# Mutating a minibinder against PduJ

The target is the bacterial microcompartment shell protein PduJ.

Target sequence: MNNALGLVETKGLVGAIEAADAMVKSANVQLVGYEKIGSGLITVMVRGDVGAVKAAVDAGSAAASAVGEVKSCHVIPRPHSDVEAILPKSA

Starting binder sequence: SELAFYRRLLIKMVRRIAKKAKGNEKKIRKLIKEGTEEMAKEAKKEGYDPELANMIKEELLANPKKNAKKLAKRPTPKDYKLLEENN

Computed backbone of the complex, before any changes:
Amino acid sequence: MNNALGLVETKGLVGAIEAADAMVKSANVQLVGYEKIGSGLITVMVRGDVGAVKAAVDAGSAAASAVGEVKSCHVIPRPHSDVEAILPKSA
Amino acid sequence: SELAFYRRLLIKMVRRIAKKAKGNEKKIRKLIKEGTEEMAKEAKKEGYDPELANMIKEELLANPKKNAKKLAKRPTPKDYKLLEENN
Repeated sequence: MNNALGLVETKGLVGAIEAADAMVKSANVQLVGYEKIGSGLITVMVRGDVGAVKAAVDAGSAAASAVGEVKSCHVIPRPHSDVEAILPKSA
Repeated sequence: SELAFYRRLLIKMVRRIAKKAKGNEKKIRKLIKEGTEEMAKEAKKEGYDPELANMIKEELLANPKKNAKKLAKRPTPKDYKLLEENN
């Protein structure tokens, strides 16, 4: 079964750093990586089962909000296999 | 990971600012510049993107006193464990 995908988008790198740390420490998820979207926007991505990913996204957005602005967050429970081709390389 | 690498250096810099600057904005600005310059040098040695250090510098220098204060109060690894216990 494909793993769920969790995304937290922040304005600024400091928030993204805090989000990534909180996500991987708060639930059994793996950091896929991050993308610099432009205009200071950063998206951090994690994978795991859907429950773990939801917990991670909640924790990551909370941690990022403490130091910066969270623009969006998403949980994709069953991403299509084509999504794998567009994901960043693992860090 | 690259983000974990930068987080370790960011924490080191923030703790140094809290200890040495004691709220003095001129010292805070100086320590931000010195700390992010060190980040860039270490990133190059590790094969990471040193431009992330410049991004951190510009972000923090936009409001150095407020940003230093926020980062000094941010969650630590111990705080994350407490959050897990409350979930």

Every structure here is predicted, and every binding outcome is inferred from those predictions rather than measured.

## E59D

Binder Glu59, in helix 3, rests against target Gly12 and Val14 and hydrogen-bonds to the backbone of Leu13 and Val14. Shortening it to aspartate has a negative predicted effect, so the starting design remains the baseline, the best design so far.

Asp59 keeps the same contacts, while binder Met55 and Ile56 newly touch target Ile42 and Ile17, respectively. Glutamate's extra methylene may let the carboxylate reach the backbone with better geometry.

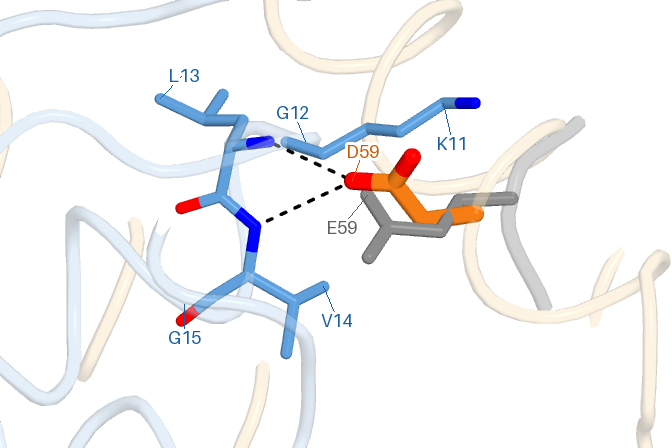
E59D near target Lys11 through Gly15, with the old side chain in gray, the new one in orange and target residues in blue. Each close-up shows one of several predicted models, with close polar atoms joined by dashes; the discussion ignores those that don't recur across predictions.

## E38K

This mutation reverses the charge of binder Glu38, a helix 2 residue with no persistent target contact. The predicted effect is neutral, and the baseline stands. Lys38 finds no partner either, which probably explains why the charge matters little.

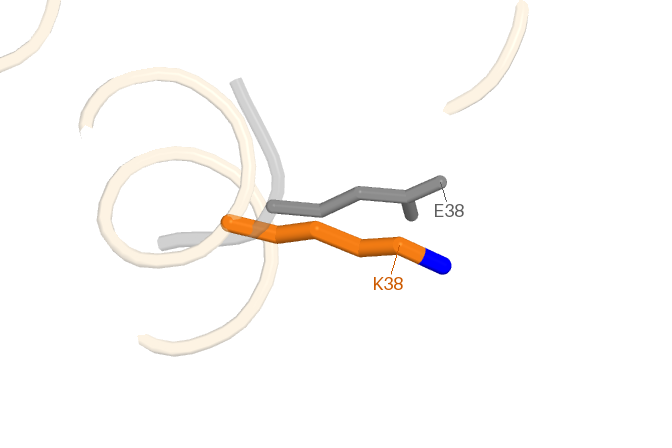
E38K, with no target residue close enough to draw.

## A68I

Binder Ala68, in helix 4, does not engage the target and here becomes isoleucine. The predicted effect is positive, and A68I joins the baseline.

Ile68 also stays off the target, so contacts do not explain the gain. The larger hydrophobic side chain might steady helix 4 within the binder.

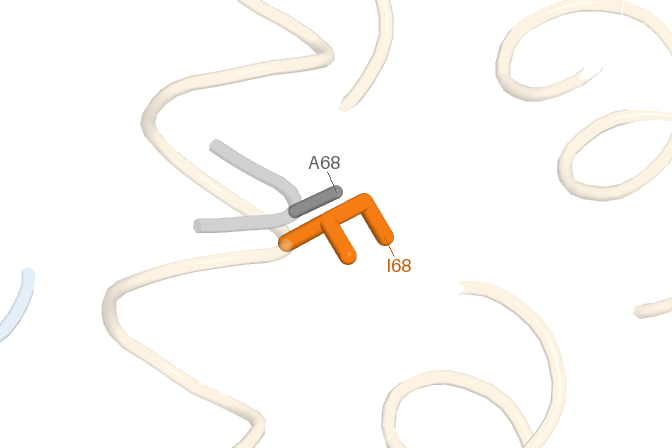
A68I, with no target residue within drawing range.

## S1Q

Glutamine replaces the binder's N-terminal Ser1, which only grazes target Leu31. With a neutral predicted effect, the mutation is not kept. Gln1 makes no lasting contact, and the salt bridge from binder Asp49 to target Lys36 disappears, suggesting that this bridge is dispensable.

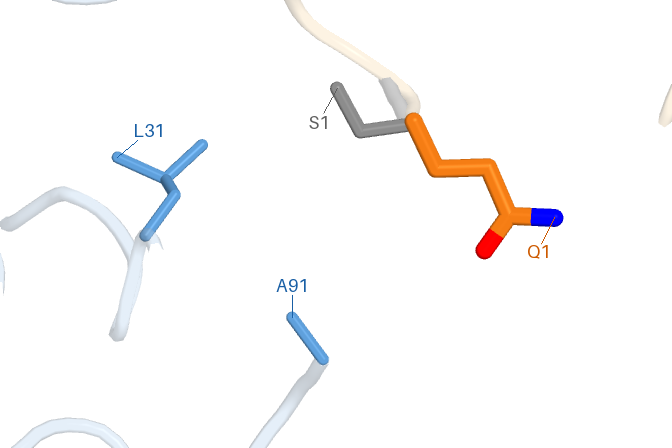
S1Q beside target Leu31 and Ala91.

## D49W+R74Y

Two charged binder residues become aromatic. Asp49, in a loop, forms a salt bridge with target Lys36. Arg74, in helix 4, forms one with target Glu18 and also lies against Ala63 and Val67. The predicted effect is strongly negative, and both mutations are dropped.

The mutant cannot be placed reliably on the target, so its contacts are unknown. Neither ring can form a salt bridge, a plausible cause, although the cost cannot be assigned to either mutation alone.

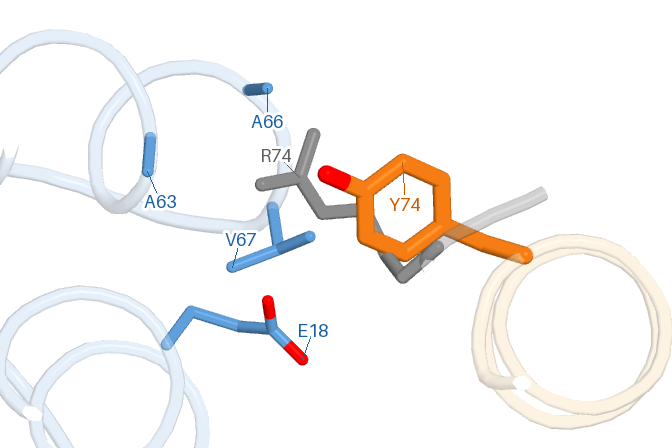
R74Y with target Glu18, Ala63, Ala66 and Val67.

## L3Y+L10I

Both mutations fall in binder helix 1, where Leu3 touches target Tyr34 and Leu10 touches target Val14. Together they have a strongly negative predicted effect, so the leucines stay.

Tyr3 lies against target Ala20 and Leu31 instead of Tyr34, and Ile10 only brushes target Val14 and Ile17. Binder Arg74 also loses its packing against target Glu18. A bulkier ring, a β-branched side chain or both may disturb how helix 1 sits on this largely hydrophobic surface.

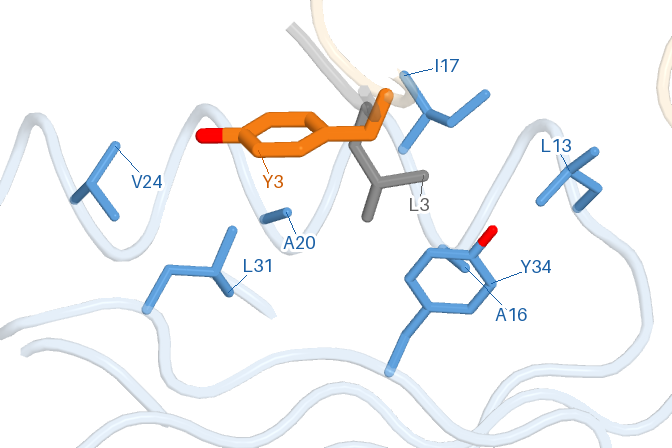
L3Y among target residues including Ile17, Ala20, Leu31 and Tyr34.

## L60R

Binder Leu60, in helix 3, has no regular partner on the target. Changing it to arginine gives a negative predicted effect, and the baseline is unchanged.

Arg60 has no partner either, but other contacts shift. Binder Lys70 and Arg74 leave target Val67, while binder Asn67 touches that residue and hydrogen-bonds to its backbone. Binder Leu52 also reaches target Tyr34. Leucine may help hold the helices in an arrangement that a long, charged side chain upsets.

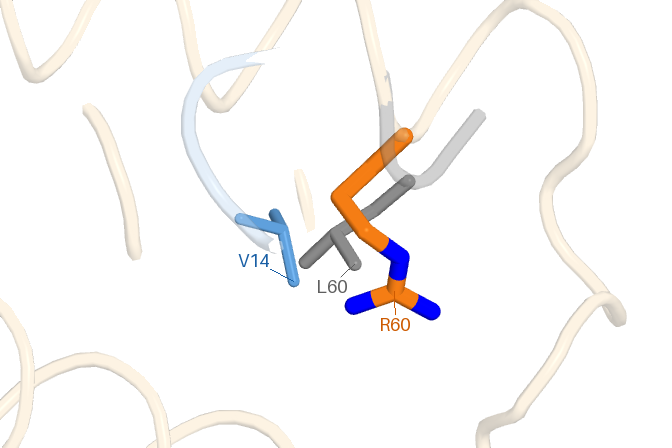
L60R near target Val14.

## Y6W+E59R

Binder Tyr6, in light contact with target Ile17 from helix 1, becomes tryptophan, while Glu59, hydrogen-bonded to the backbone of target Leu13 and Val14, becomes arginine. The predicted effect is strongly negative, and neither is retained.

No dependable model of the complex emerges. Arginine's side chain cannot accept hydrogen bonds from backbone amides as a carboxylate can, which is a likely problem, but the larger Trp6 may contribute too.

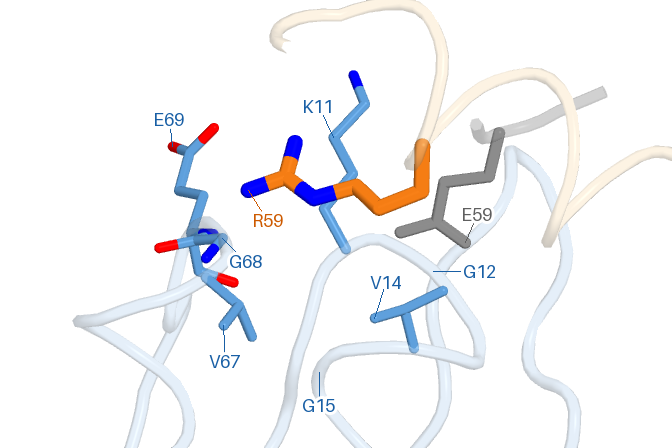
E59R with target residues including Lys11, Gly12, Val14 and Val67.

## N63D+P75F

Binder Asn63, in a loop, becomes aspartate, and Pro75, at the end of helix 4, becomes phenylalanine. Neither original residue consistently touches the target. The pair has a positive predicted effect and enters the baseline alongside A68I.

Asp63 stays clear of the target, while Phe75 skims target Glu18. Elsewhere, binder Glu2 gains packing against target Tyr34, and binder Asp79 forms a salt bridge with target Lys25. Replacing proline may let the following segment settle differently, though the contributions of the two mutations are not separated.

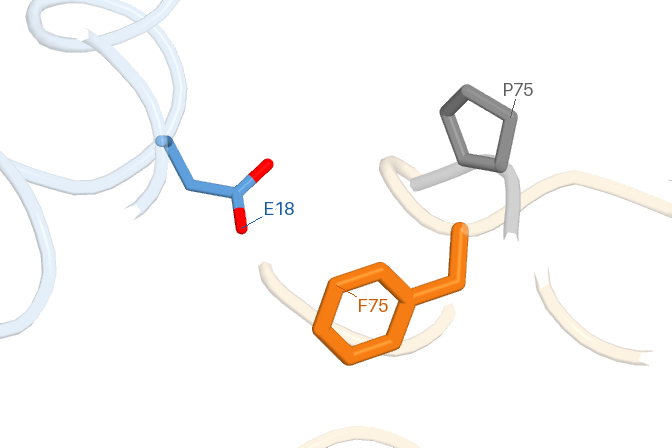
P75F next to target Glu18.

## E59Q+L71R

This mutant removes the charge of binder Glu59, at the target's Gly12 to Val14 segment, and adds one at binder Leu71, which contacts target Val14 and Val67 from helix 4. Its predicted effect is strongly negative, and it is set aside.

The binder's placement is too uncertain to read contacts from. Glutamine may be a weaker partner for the backbone amides, and arginine may bring charge into a hydrophobic patch; either could account for the loss.

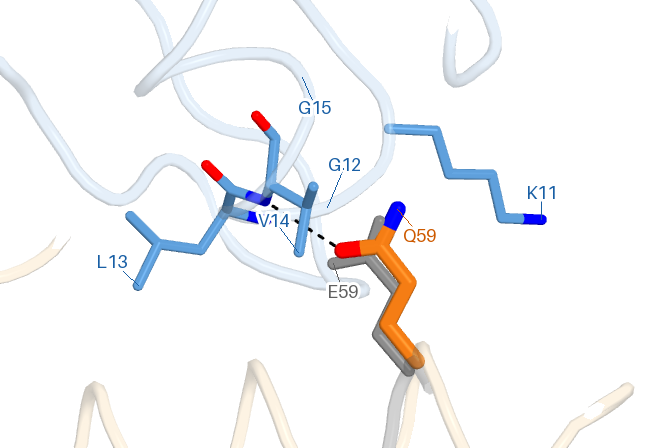
E59Q beside target Lys11 through Gly15.

## M55E

Glutamate replaces binder Met55, a helix 3 residue lying against target Leu13 and Lys36. The predicted effect is neutral, so methionine stays.

Glu55 gives up that packing and forms a salt bridge with target Lys36, while binder Asp49 loses its own bridge to that lysine. The new charge pair seems roughly to offset what is lost.

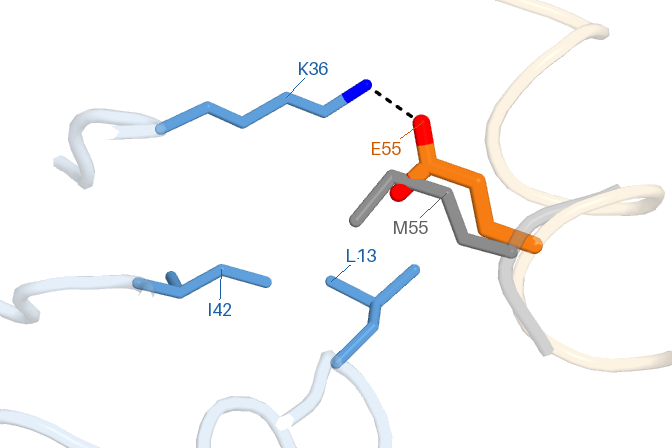
M55E with target Leu13, Lys36 and Ile42.

## E59A

Alanine removes the carboxylate with which binder Glu59 holds the backbone of target Leu13 and Val14. The predicted effect is negative, and the baseline keeps glutamate.

Ala59 touches only target Val14 and makes no hydrogen bonds to the target. New contacts from binder Ile56 to target Ile17 and from binder Leu60 to target Val14 apparently do not compensate. Read with E59D, this suggests that both the polar group and its reach matter.

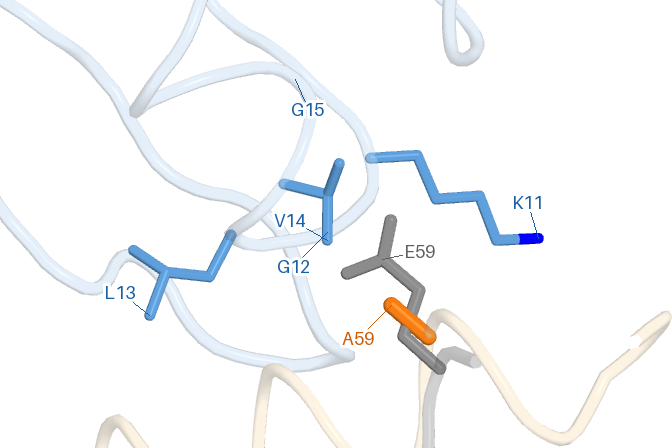
E59A alongside target Lys11 through Gly15.

## E37K

Binder Glu37, in helix 2, lacks any sustained target contact and is switched to lysine. The baseline stands, as the predicted effect is neutral. Lys37 is equally uninvolved, and as with E38K, this stretch seems too far from the target for its charge to count.

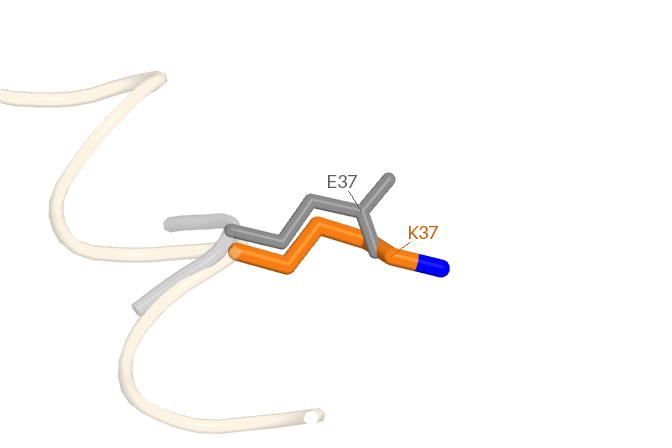
E37K, with no target residue near enough to show.

## T76Y

Tyrosine replaces binder Thr76, which sits in the loop after helix 4 without engaging the target. The predicted effect is positive, making this mutant the baseline.

Tyr76 has no stable target contact itself, but neighboring Phe75 now rests more fully against target Glu18, while the bridge from binder Asp79 to target Lys25 is lost. The benefit may be indirect, through a loop conformation that seats Phe75 better.

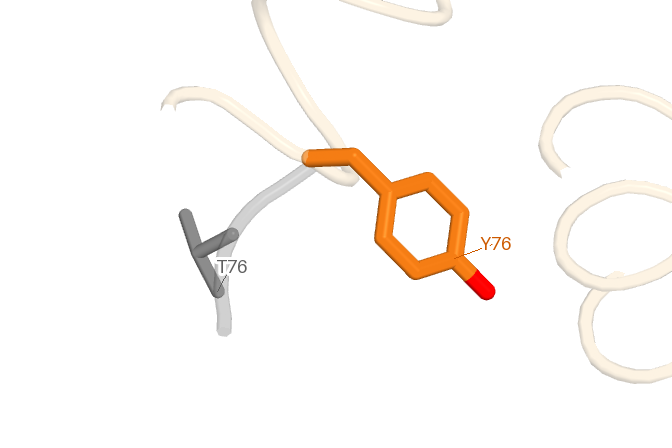
T76Y, with the old binder laid onto the new pose and no target residue close enough to draw.

## L52F+F75N

Binder Leu52, touching target Leu13 from helix 3, becomes phenylalanine, and Phe75, against target Glu18, becomes asparagine. The combination has a negative predicted effect and is not carried forward.

Phe52 contacts target Leu13 and Tyr34, Asn75 hydrogen-bonds to target Glu18, and binder Leu10, Ile56 and Leu71 gain contacts. However, binder Arg7 loses packing against target Glu18, Arg74 leaves target Val67, and Asp49 loses its bridge to target Lys36. Extra bulk at 52 or the missing ring at 75 may shift the binder into a poorer fit.

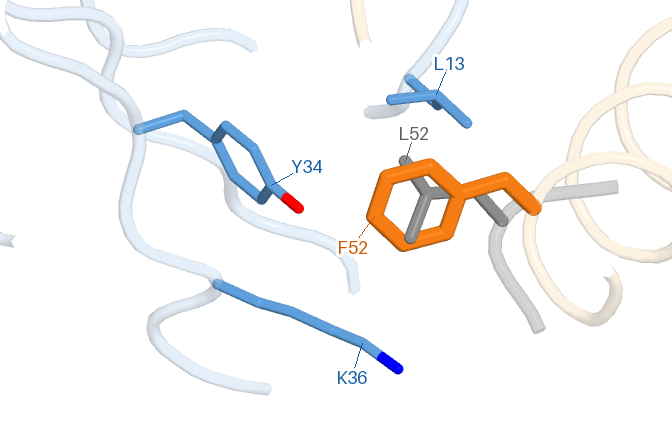
L52F with target Leu13, Tyr34 and Lys36.

## S1E

Binder Ser1, in glancing contact with target Leu31, becomes glutamate. The predicted effect is strongly negative, and serine stays.

Glu1 has no consistent target partner, so contacts leave this large loss unexplained. Since glutamine is tolerated here in an earlier baseline, charge is a likelier cause than size.

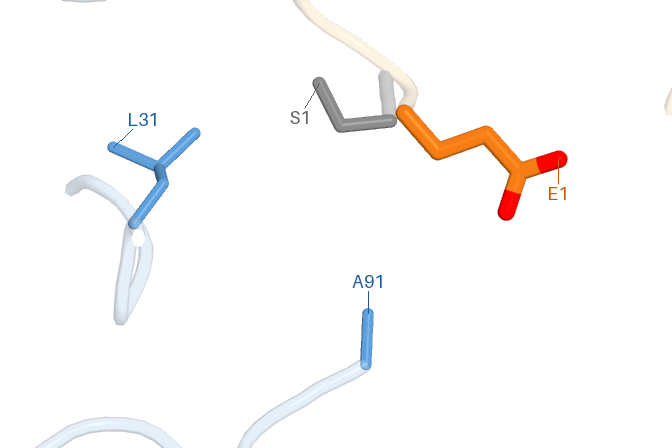
S1E near target Leu31 and Ala91.

## N63D+A68I+P75F+T76Y

The best design carries these four mutations, and their combined predicted effect relative to the start is strongly positive. Its interface is modelled with confidence.

Final binder sequence: SELAFYRRLLIKMVRRIAKKAKGNEKKIRKLIKEGTEEMAKEAKKEGYDPELANMIKEELLADPKKNIKKLAKRFYPKDYKLLEENN

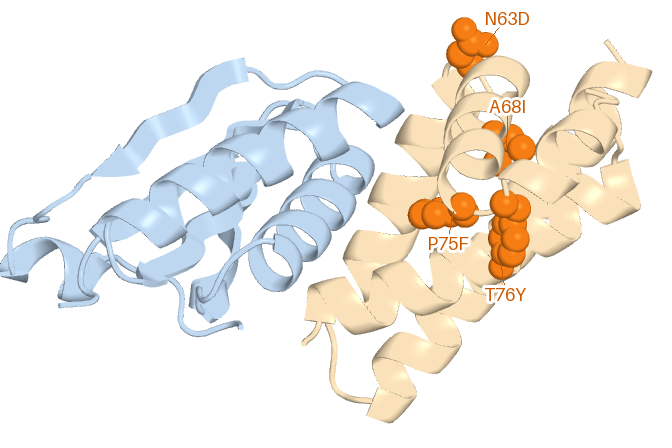
The final complex, with the target in pale blue, the binder in pale orange and side chains that differ from the start as orange spheres.

## What PduJ wants from a binder

The predictions favor glutamate at binder position 59, hydrogen-bonded to the backbone of target Leu13 and Val14. Hydrophobic side chains surround it in the best model: binder Leu52, Met55 and Ile56 cover target Leu13, Leu71 spans target Val14 and Val67, and, farther out, Leu3 meets target Tyr34. Position 55 also tolerates glutamate.

Charged residues complete the interface. Binder Arg7 pairs with target Glu18 and Asp21, Arg74 pairs with target Glu18, and Glu2 hydrogen-bonds to target Tyr34. The bridge from binder Asp49 to target Lys36 appears optional. The predictions also favor binder Ile68, Tyr76 and the Asp63 and Phe75 pair. Of these only Phe75 touches the target, so supporting positions deserve attention.

The predictions disfavor shortening binder Glu59, arginine at 60 and glutamate at 1. On the evidence of paired mutations only, they also caution against exchanging salt-bridging residues for aromatics, reshaping the interface leucines and placing charge against the target's valines.